An antibody Fv against a HicB-like antitoxin

This site mixes exposed hydrophobic side chains with carboxylates, so a binder has to cover the former without stranding the latter away from water or a polar partner. The target is a HicB-like antitoxin domain-containing protein from unclassified Desulfobacteraceae. All structures here are predicted, and every outcome comes from scoring those modelled interfaces, with nothing measured.

Target: MLQNYPVNIIPDENSTVIACFPDVPEAMTVGTDEANALEWAQDALVVALSSYMDDRRDIPEPSFPEPGQKTVPLPSSFAVKLKIYQTKHHQIIKEAA

Starting Fv: VH: EVQLQESGPSLVKPSQTLSLTCSVTGDSNEFTSYSWIRKFPGNKLEYMGYIYYSGNTNYHPSLKSRISITRDTSKNQYYLQLNSVTTEDTATYYCARYIYDYWGQGTSVTVSS VL: DIVLTQSPATLSVTPGDSVSLSCRASQSVFNRLHWYQQKSHESPRLLIKYATTLMSGIPSRFSGSGSGTDFTLSINSVETEDFGMYFCQQSFASPYTFGGGTKLEIK

In silico complex, binder last:
């Protein structure tokens, strides 16, 4: 289900906080603290995943969250679009094989 | 095909406001972001700010007090407003889509009395 | 701000030579480092995103490597169309920053 992606909140050596998505390496943001980093996390995630569609790539599926991980939901309209894309993408790959 | 085109004045007087428009055609990706970038004489590129699909903006800290990036999604246009310009704002201004895979052709702006 | 230092400032080569352009970041930017080509009177063109991903339509003689602070753009067998400016850019932390550029010119 392409809906909720686990996010890691990591202190950086520069007194900042990184929000990064283990399943979507391109989706990363830096903030002054956890709340600040999370403010931008959904936007960063959505734009990164949208770029996967532009590049005709397979969409990384969200891992099951581990204890201590937070999750970031996709906006509903984007999640639907992403799922439609992924379904069609798998069919195109299968037919080309 | 995604195309970006900057438009606006080529000459602005000091202390005035620079207003530029980025018109986007051919882009079916509603979930992206657009940036304004400028190139100074001497080939130095400077990120100015971006606007996400959500309307959230991020600005270069040195410009934060005088920059505004806005949009009209019905026209697929993105706007740069830079207040209180000086001759140091003389540059070629570009708009670009997320991780800058598409750029406009650029518009040259001179700030002079 | 994260400073990107590109070296050399100018690289003079003969077509057919293979070259490497360096970009060094003042702190880790992970893989959020991108490479652009800009020829005279043209807009920048994205060659490589996320350190290693070659953009569609870019010749395979271009490749990128590195992570963290040290990044390299390689051009295998330079062609006459490759001469121009090359910039690296980080998208890890705001403000996003560009390197000062490397000019690739004919010897």
């Amino acid at each position: 289900m392409l809906q909720n992606y686990p996010v890691n909140i990591i202190p950086d050596e520069n007194s900042t906080v990184i929000a990064c998505f283990p399943d979507v390496p391109e989706a990363m943001t830096v903030g002054t603290d956890e709340a600040n980093a999370l403010e931008w996390a959904q936007d960063a995630l959505v734009v990164a995943l949208s770029s996967y569609m532009d590049d005709r790539r397979d969409i990384p599926e969200p891992s099951f969250p581990e204890p201590g991980q937070k999750t970031v939901p996709l906006p509903s309209s984007f999640a639907v679009k992403l799922k439609i894309y992924q379904t069609k993408h798998h069919q195109i790959i299968k037919e080309a094989a | 095909e995604v195309q970006l085109q900057e438009s606006g004045p080529s000459l602005v007087k000091p202390s005035q406001t620079l207003s530029l428009t980025c018109s986007v055609t051919g882009d079916s990706n509603e979930f992206t972001s657009y940036s304004w970038i400028r190139k100074f004489p001497g080939n130095k590129l400077e990120y100015m700010g971006y606007i996400y699909y959500s309307g959230n903006t991020n600005y270069h800290p040195s410009l934060k007090s005088r920059i505004s990036i806005t949009r009209d999604t019905s026209k697929n246009q993105y706007y740069l407003q830079l207040n209180s310009v000086t001759t140091e704002d003389t540059a070629t201004y570009y708009c670009a889509r997320y991780i800058y895979d598409y750029w406009g052709q650029g518009t040259s702006v001179t700030v002079s009395s | 701000d994260i400073v990107l230092t590109q070296s050399p400032a100018t690289l003079s080569v003969t077509p057919g030579d293979s070259v490497s352009l360096s970009c060094r970041a003042s702190q880790s930017v992970f893989n959020r480092l991108h490479w652009y080509q800009q020829k005279s009177h043209e807009s920048p063109r994205l060659l490589i995103k996320y350190a290693t991903t070659l953009m569609s339509g870019i010749p395979s003689r271009f490749s990128g490597s590195g992570s963290g602070t040290d990044f390299t753009l390689s051009i295998n067998s330079v062609e006459t169309e490759d001469f121009g400016m090359y910039f690296c850019q980080q998208s890890f932390a705001s403000p996003y920053t560009f390197g000062g550029g490397t000019k690739l010119e004919i010897k």

Numbering is sequential along each chain. Antibody residues are marked VH or VL, and unmarked residues are the target's. VH mainly faces the helix running through Trp40, Asp43 and Val47, while VL reaches strand residues such as Ile18 and Met28.

The first variant combines VL Arg32→Tyr in CDR-L1 with VL Tyr50→Val in CDR-L2. The arginine lies against Met28 and the tyrosine against Glu26. By the score it is level with the start, which stays the best design so far. The new tyrosine touches Cys20, Pro25 and Met28, and the valine meets Pro25, suggesting an even trade of packing.

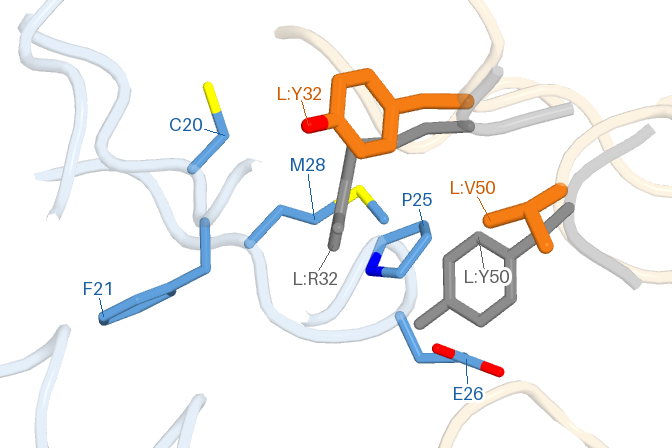
VL Arg32→Tyr and VL Tyr50→Val near Cys20, Pro25, Glu26 and Met28, with the old binder laid onto the new pose, old side chains gray, new ones orange and target residues blue. Throughout, dashed lines are the polar contacts of just the one model drawn; a bond that most other predictions lack is treated as absent in the text.

Next come VH Asn29→Tyr in CDR-H1 and VH Tyr52→Gln in CDR-H2. The asparagine hydrogen-bonds to Ser50 and Asp54, and the tyrosine rests on Trp40, Asp43 and Val47. The variant is far inferior by the score and is dropped. Its placement is too uncertain to read contacts from. Losing either the small polar partner or the broad aromatic face could be responsible.

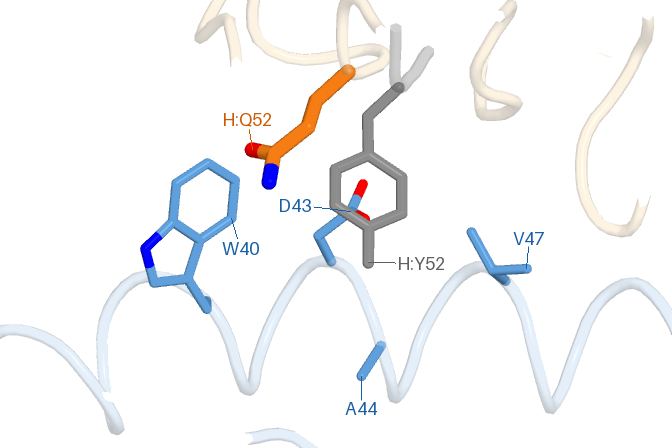
VH Tyr52→Gln with Trp40, Asp43, Ala44 and Val47.

VH Ser33→Ala changes a CDR-H1 residue that only grazes Val47. The score rates it superior, and it becomes the best design so far. Alanine makes the same marginal contact, so the contacts do not explain the gain. Removing a hydroxyl beside a hydrophobic residue may lower the cost of excluding water.

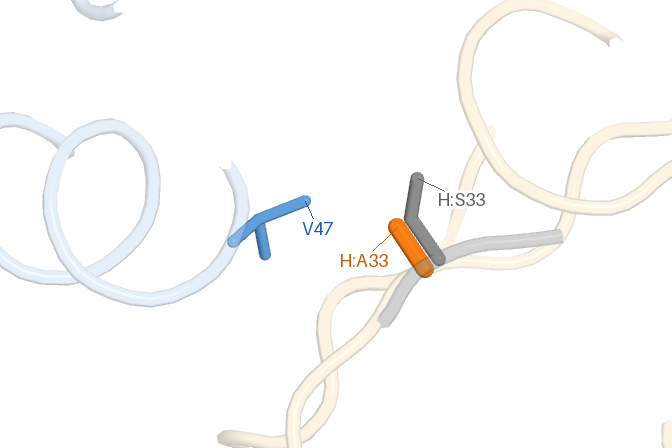
VH Ser33→Ala beside Val47.

On that background come VH Asn56→Arg, VL Met55→Val and VL Ser91→Asp. The CDR-H2 asparagine touches Trp40 and hydrogen-bonds to Asp43, while neither VL residue has a consistent contact. This variant is superior by the score, and all three replacements are carried forward. Arginine stays against Trp40 and forms salt bridges with Glu39 and Asp43. VH Tyr50 and VH Asn58 also settle onto Trp40, though VL Ala93 leaves Val30. The new VL residues remain out of contact, making arginine the likeliest contributor, though this variant does not isolate it.

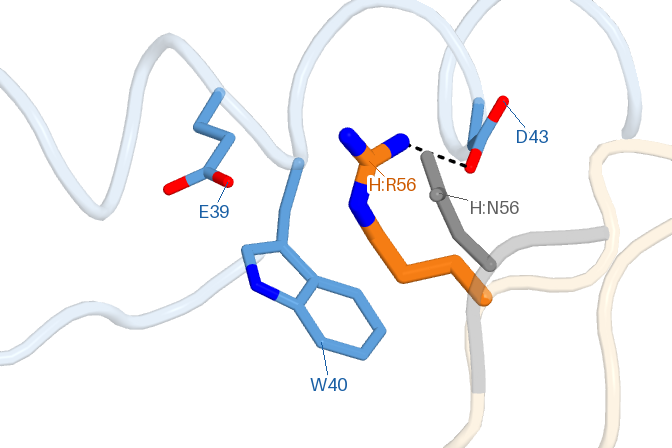
VH Asn56→Arg with Glu39, Trp40 and Asp43.

Another variant joins VH Tyr98→Phe in CDR-H3, VL Lys49→Gln in the framework and VL Tyr50→Val. The original residues respectively cover Val47, pair with Asp55 and lean on Glu26. By the score it is far inferior to the best design so far. Phenylalanine still covers Val47 and VH Glu30 gains a salt bridge to Lys81, but both VL positions lose touch with the target. Since the valine was tolerated earlier with a different partner, the lost Asp55 salt bridge is a reasonable suspect, although the missing VH hydroxyl could also matter.

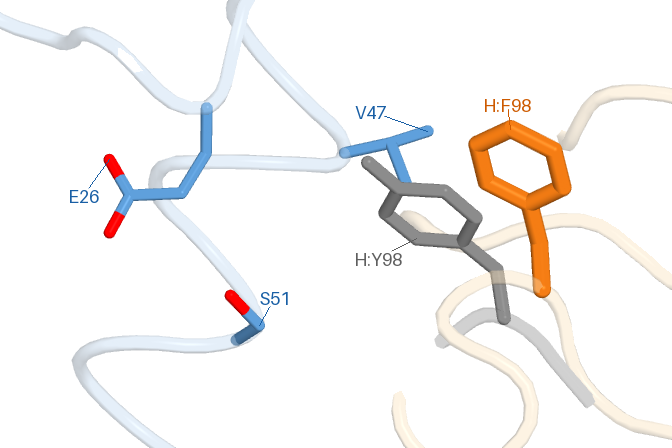
VH Tyr98→Phe with Glu26, Val47 and Ser51.

VH Phe31→Leu is then paired with VH Asn58→Trp. The CDR-H1 phenylalanine sits against Val46, Ser77, Phe78 and Lys81, its backbone hydrogen-bonded to Ser50, and the asparagine touches Trp40. The score marks this pair as far inferior. Leucine keeps Val46, Phe78 and the backbone bond but no longer reaches Ser77 or Lys81, while tryptophan simply takes over the Trp40 contact. An underfilled hydrophobic patch is plausible, as is crowding by the new indole.

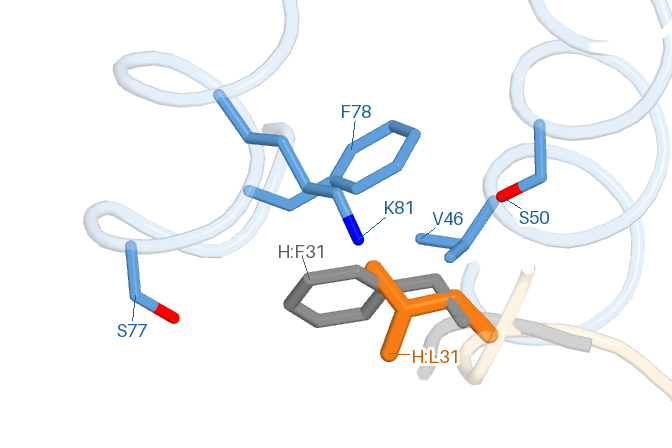
VH Phe31→Leu with Val46, Ser50, Ser77, Phe78 and Lys81.

VH Ser54→Pro replaces a CDR-H2 serine that hydrogen-bonds to Asp43. The result is far inferior by the score. Proline presses against the carboxylate with no hydrogen bond to offer. VH Tyr53 also loses its bond to Asp43, and VH Tyr52 comes off Val47. The replacement probably both distorts the loop and leaves the aspartate short of partners.

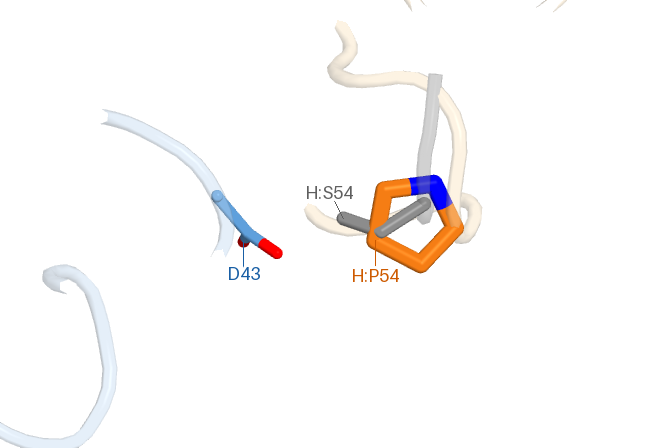
VH Ser54→Pro beside Asp43.

The next variant carries VH Thr57→Trp and VL Phe92→His. The threonine just brushes Trp40, and the CDR-L3 phenylalanine lies on Ile18 and Met28. The score shows no clear difference, so neither is kept. Tryptophan remains peripheral, and VH Asn58 leaves Trp40. Histidine touches Ile18 and Val30 and hydrogen-bonds to Asp12, while CDR-L1 picks up Glu13. These polar gains may offset the lost packing.

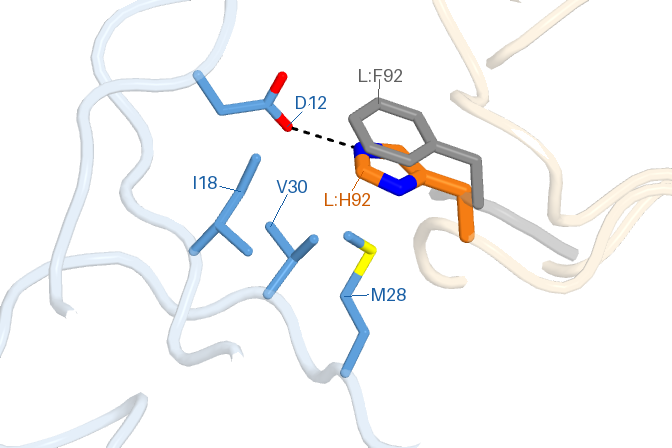
VL Phe92→His with Asp12, Ile18, Met28 and Val30.

VH Asp101→Lys in CDR-H3 and VL Ala93→Lys in CDR-L3 alter two residues with no persistent target contact. Together they prove superior by the score and give a new best design so far. VL Lys93 lays its aliphatic stem on Val30 and pairs its amine with Asp12, a natural fit to this mixed surface. VH Lys101 makes no steady contact, but the charge reversal could help near an acidic target, so the credit cannot be divided.

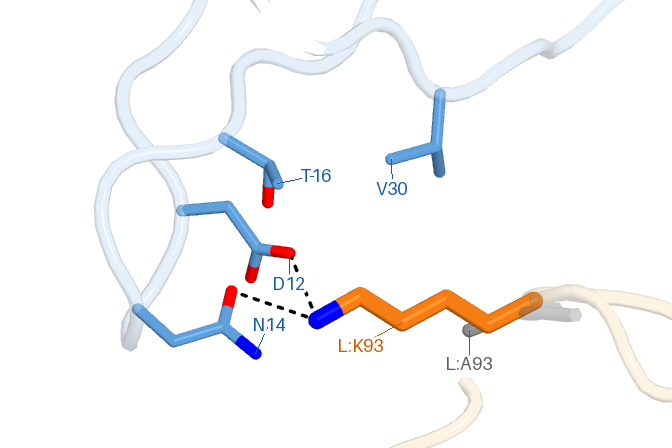
VL Ala93→Lys with Asp12, Asn14, Thr16 and Val30.

VH Arg56→Tyr exchanges the residue that bridges Glu39 and Asp43 while resting on Trp40. The variant scores as inferior, and arginine stays. Tyrosine keeps the Trp40 contact, but both salt bridges go and VH Asn58 slips off Trp40. New hydrogen bonds elsewhere, to Lys81 and Asn14, do not compensate. As a single replacement, this is the most direct evidence that the position favors positive charge.

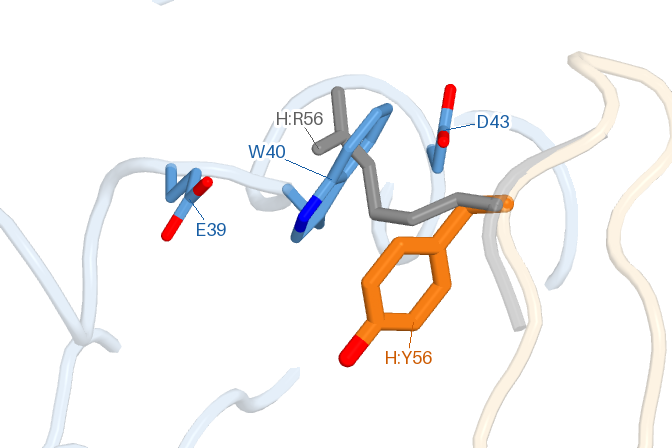
VH Arg56→Tyr with Glu39, Trp40 and Asp43.

VL Arg32→Lys alters a side chain that now hydrogen-bonds to the Glu26 backbone as well as touching Met28. By the score the two designs are comparable, and the replacement is not adopted. Lysine keeps the hydrogen bond and gives up Met28, so that packing appears to add little.

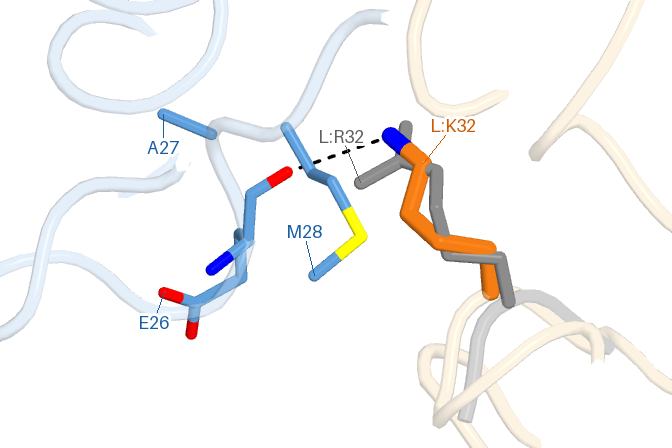
VL Arg32→Lys with Glu26, Ala27 and Met28.

Nearby in CDR-L1, VL Phe30→Leu replaces a ring resting on Ile18. The score is essentially unchanged, and phenylalanine is retained. Leucine contacts Met28 instead, so one hydrophobic contact seems to serve as well as the other.

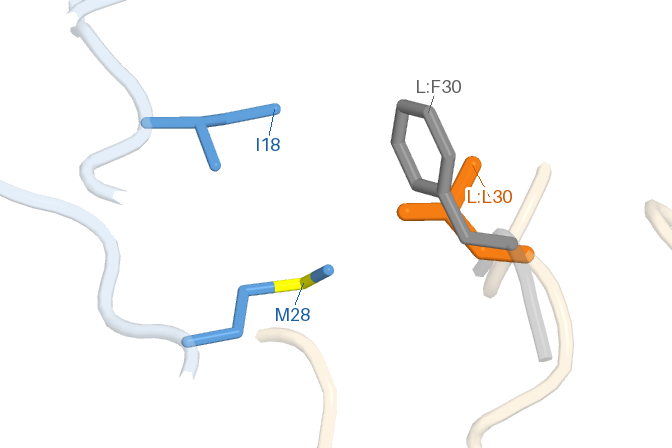
VL Phe30→Leu with Ile18 and Met28.

VH Phe31→Trp, VH Tyr52→Phe and VH Arg56→Ile come together. They replace the ring on the Val46 and Phe78 patch, the ring across Trp40, Asp43 and Val47, and the partner of Glu39 and Asp43. The combination is inferior by the score. Tryptophan keeps the old contacts and adds Pro75, and phenylalanine preserves the tyrosine's packing. Isoleucine touches Trp40 but cannot form salt bridges, and VH Tyr50 leaves Trp40. Losing arginine may be explanation enough, which leaves the two aromatic replacements unresolved.

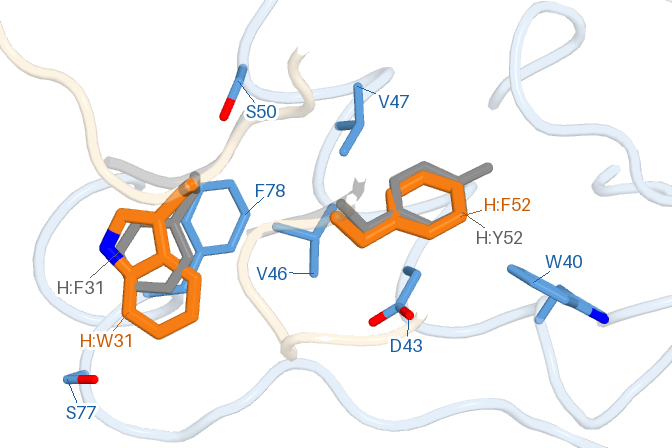
VH Phe31→Trp and VH Tyr52→Phe with Trp40, Asp43, Val46, Val47, Ser50, Ser77 and Phe78.

VH Thr32→Val swaps a hydroxyl for a methyl at a CDR-H1 position on the fringe of Val47. It scores on a par with the best design so far and is left aside. Valine only skims Val47 and Ser50, probably too lightly to matter.

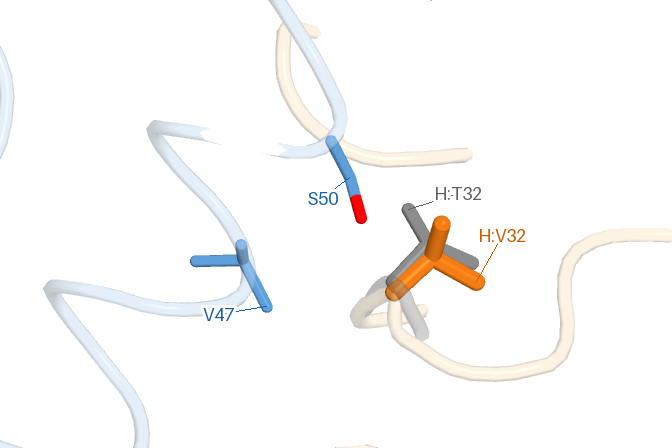
VH Thr32→Val with Val47 and Ser50.

VH Ser54→Asp returns to the serine that hydrogen-bonds to Asp43. By the score, this variant is inferior. It brings two carboxylates close together, and VH Asn58 loses Trp40. Repulsion in place of a hydrogen bond is the likely cost. Like proline, aspartate lacks a side-chain donor for Asp43.

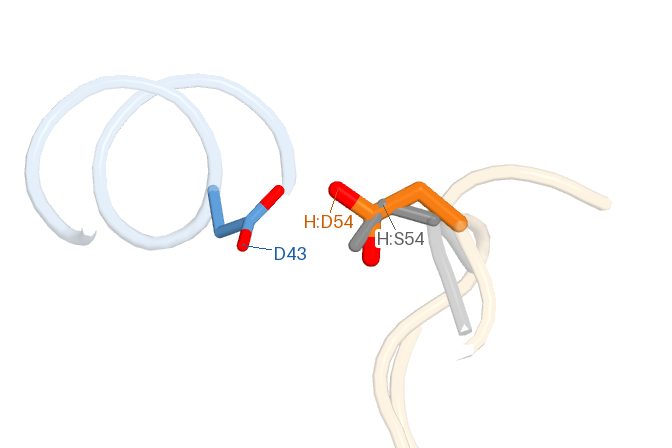
VH Ser54→Asp beside Asp43.

A further variant combines VH Thr32→Asp, VH Arg56→Ser and VH Thr57→Ile. The threonines lightly touch Val47 and Trp40 respectively, and the arginine lies on Trp40 and pairs with Glu39 and Asp43. The score finds it inferior. The new aspartate sits near the like-charged Asp54, and isoleucine stays peripheral. Serine touches Trp40 and hydrogen-bonds to Asp43, but the salt bridges are gone, as are the Trp40 contacts of VH Tyr50 and VH Asn58. Added repulsion and lost attraction may both contribute.

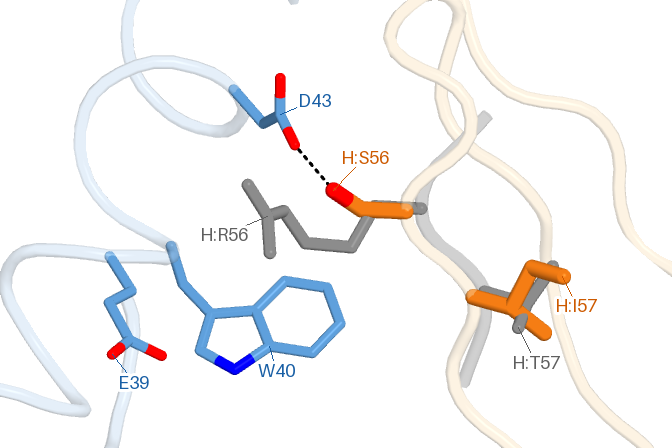
VH Arg56→Ser and VH Thr57→Ile with Glu39, Trp40 and Asp43.

The overall best design carries VH Ser33→Ala, VH Asn56→Arg, VH Asp101→Lys, VL Met55→Val, VL Ser91→Asp and VL Ala93→Lys. It is far superior to the start by the score, and its interface is predicted with confidence.

Final Fv: VH: EVQLQESGPSLVKPSQTLSLTCSVTGDSNEFTAYSWIRKFPGNKLEYMGYIYYSGRTNYHPSLKSRISITRDTSKNQYYLQLNSVTTEDTATYYCARYIYKYWGQGTSVTVSS VL: DIVLTQSPATLSVTPGDSVSLSCRASQSVFNRLHWYQQKSHESPRLLIKYATTLVSGIPSRFSGSGSGTDFTLSINSVETEDFGMYFCQQDFKSPYTFGGGTKLEIK

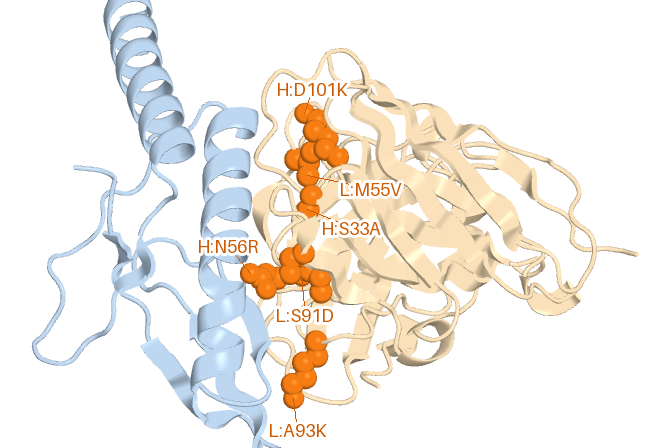
The whole final complex, with the target pale blue, the binder pale orange and side chains that differ from the start as orange spheres.

The predictions favor a binder that covers the hydrophobic face of the helix and gives its carboxylates partners. CDR-H2 appears central, with an aromatic ring at VH 52 over Trp40 and Val47, hydroxyl donors at VH 53 and VH 54 for Asp43, and arginine at VH 56 spanning Glu39 and Asp43. The best model also keeps aromatics at VH 31 on Val46 and Phe78 and at VH 98 on Val47, with alanine preferred to serine at VH 33. Further positive charges meet acids, VH Arg97 at Asp54, VL Lys49 at Asp55 and VL Lys93 at Asp12, though none is tested alone. VL 30, VL 32 and VL 92, facing Ile18 and Met28, look more permissive.

The predictions disfavor proline or aspartate at VH 54 and neutral replacements for VH Arg56. With less certainty, because the replacements came in groups, they also argue against an acid near Asp54, shrinking VH Phe31, and giving up the ring of VH Tyr52 or the charge of VL Lys49.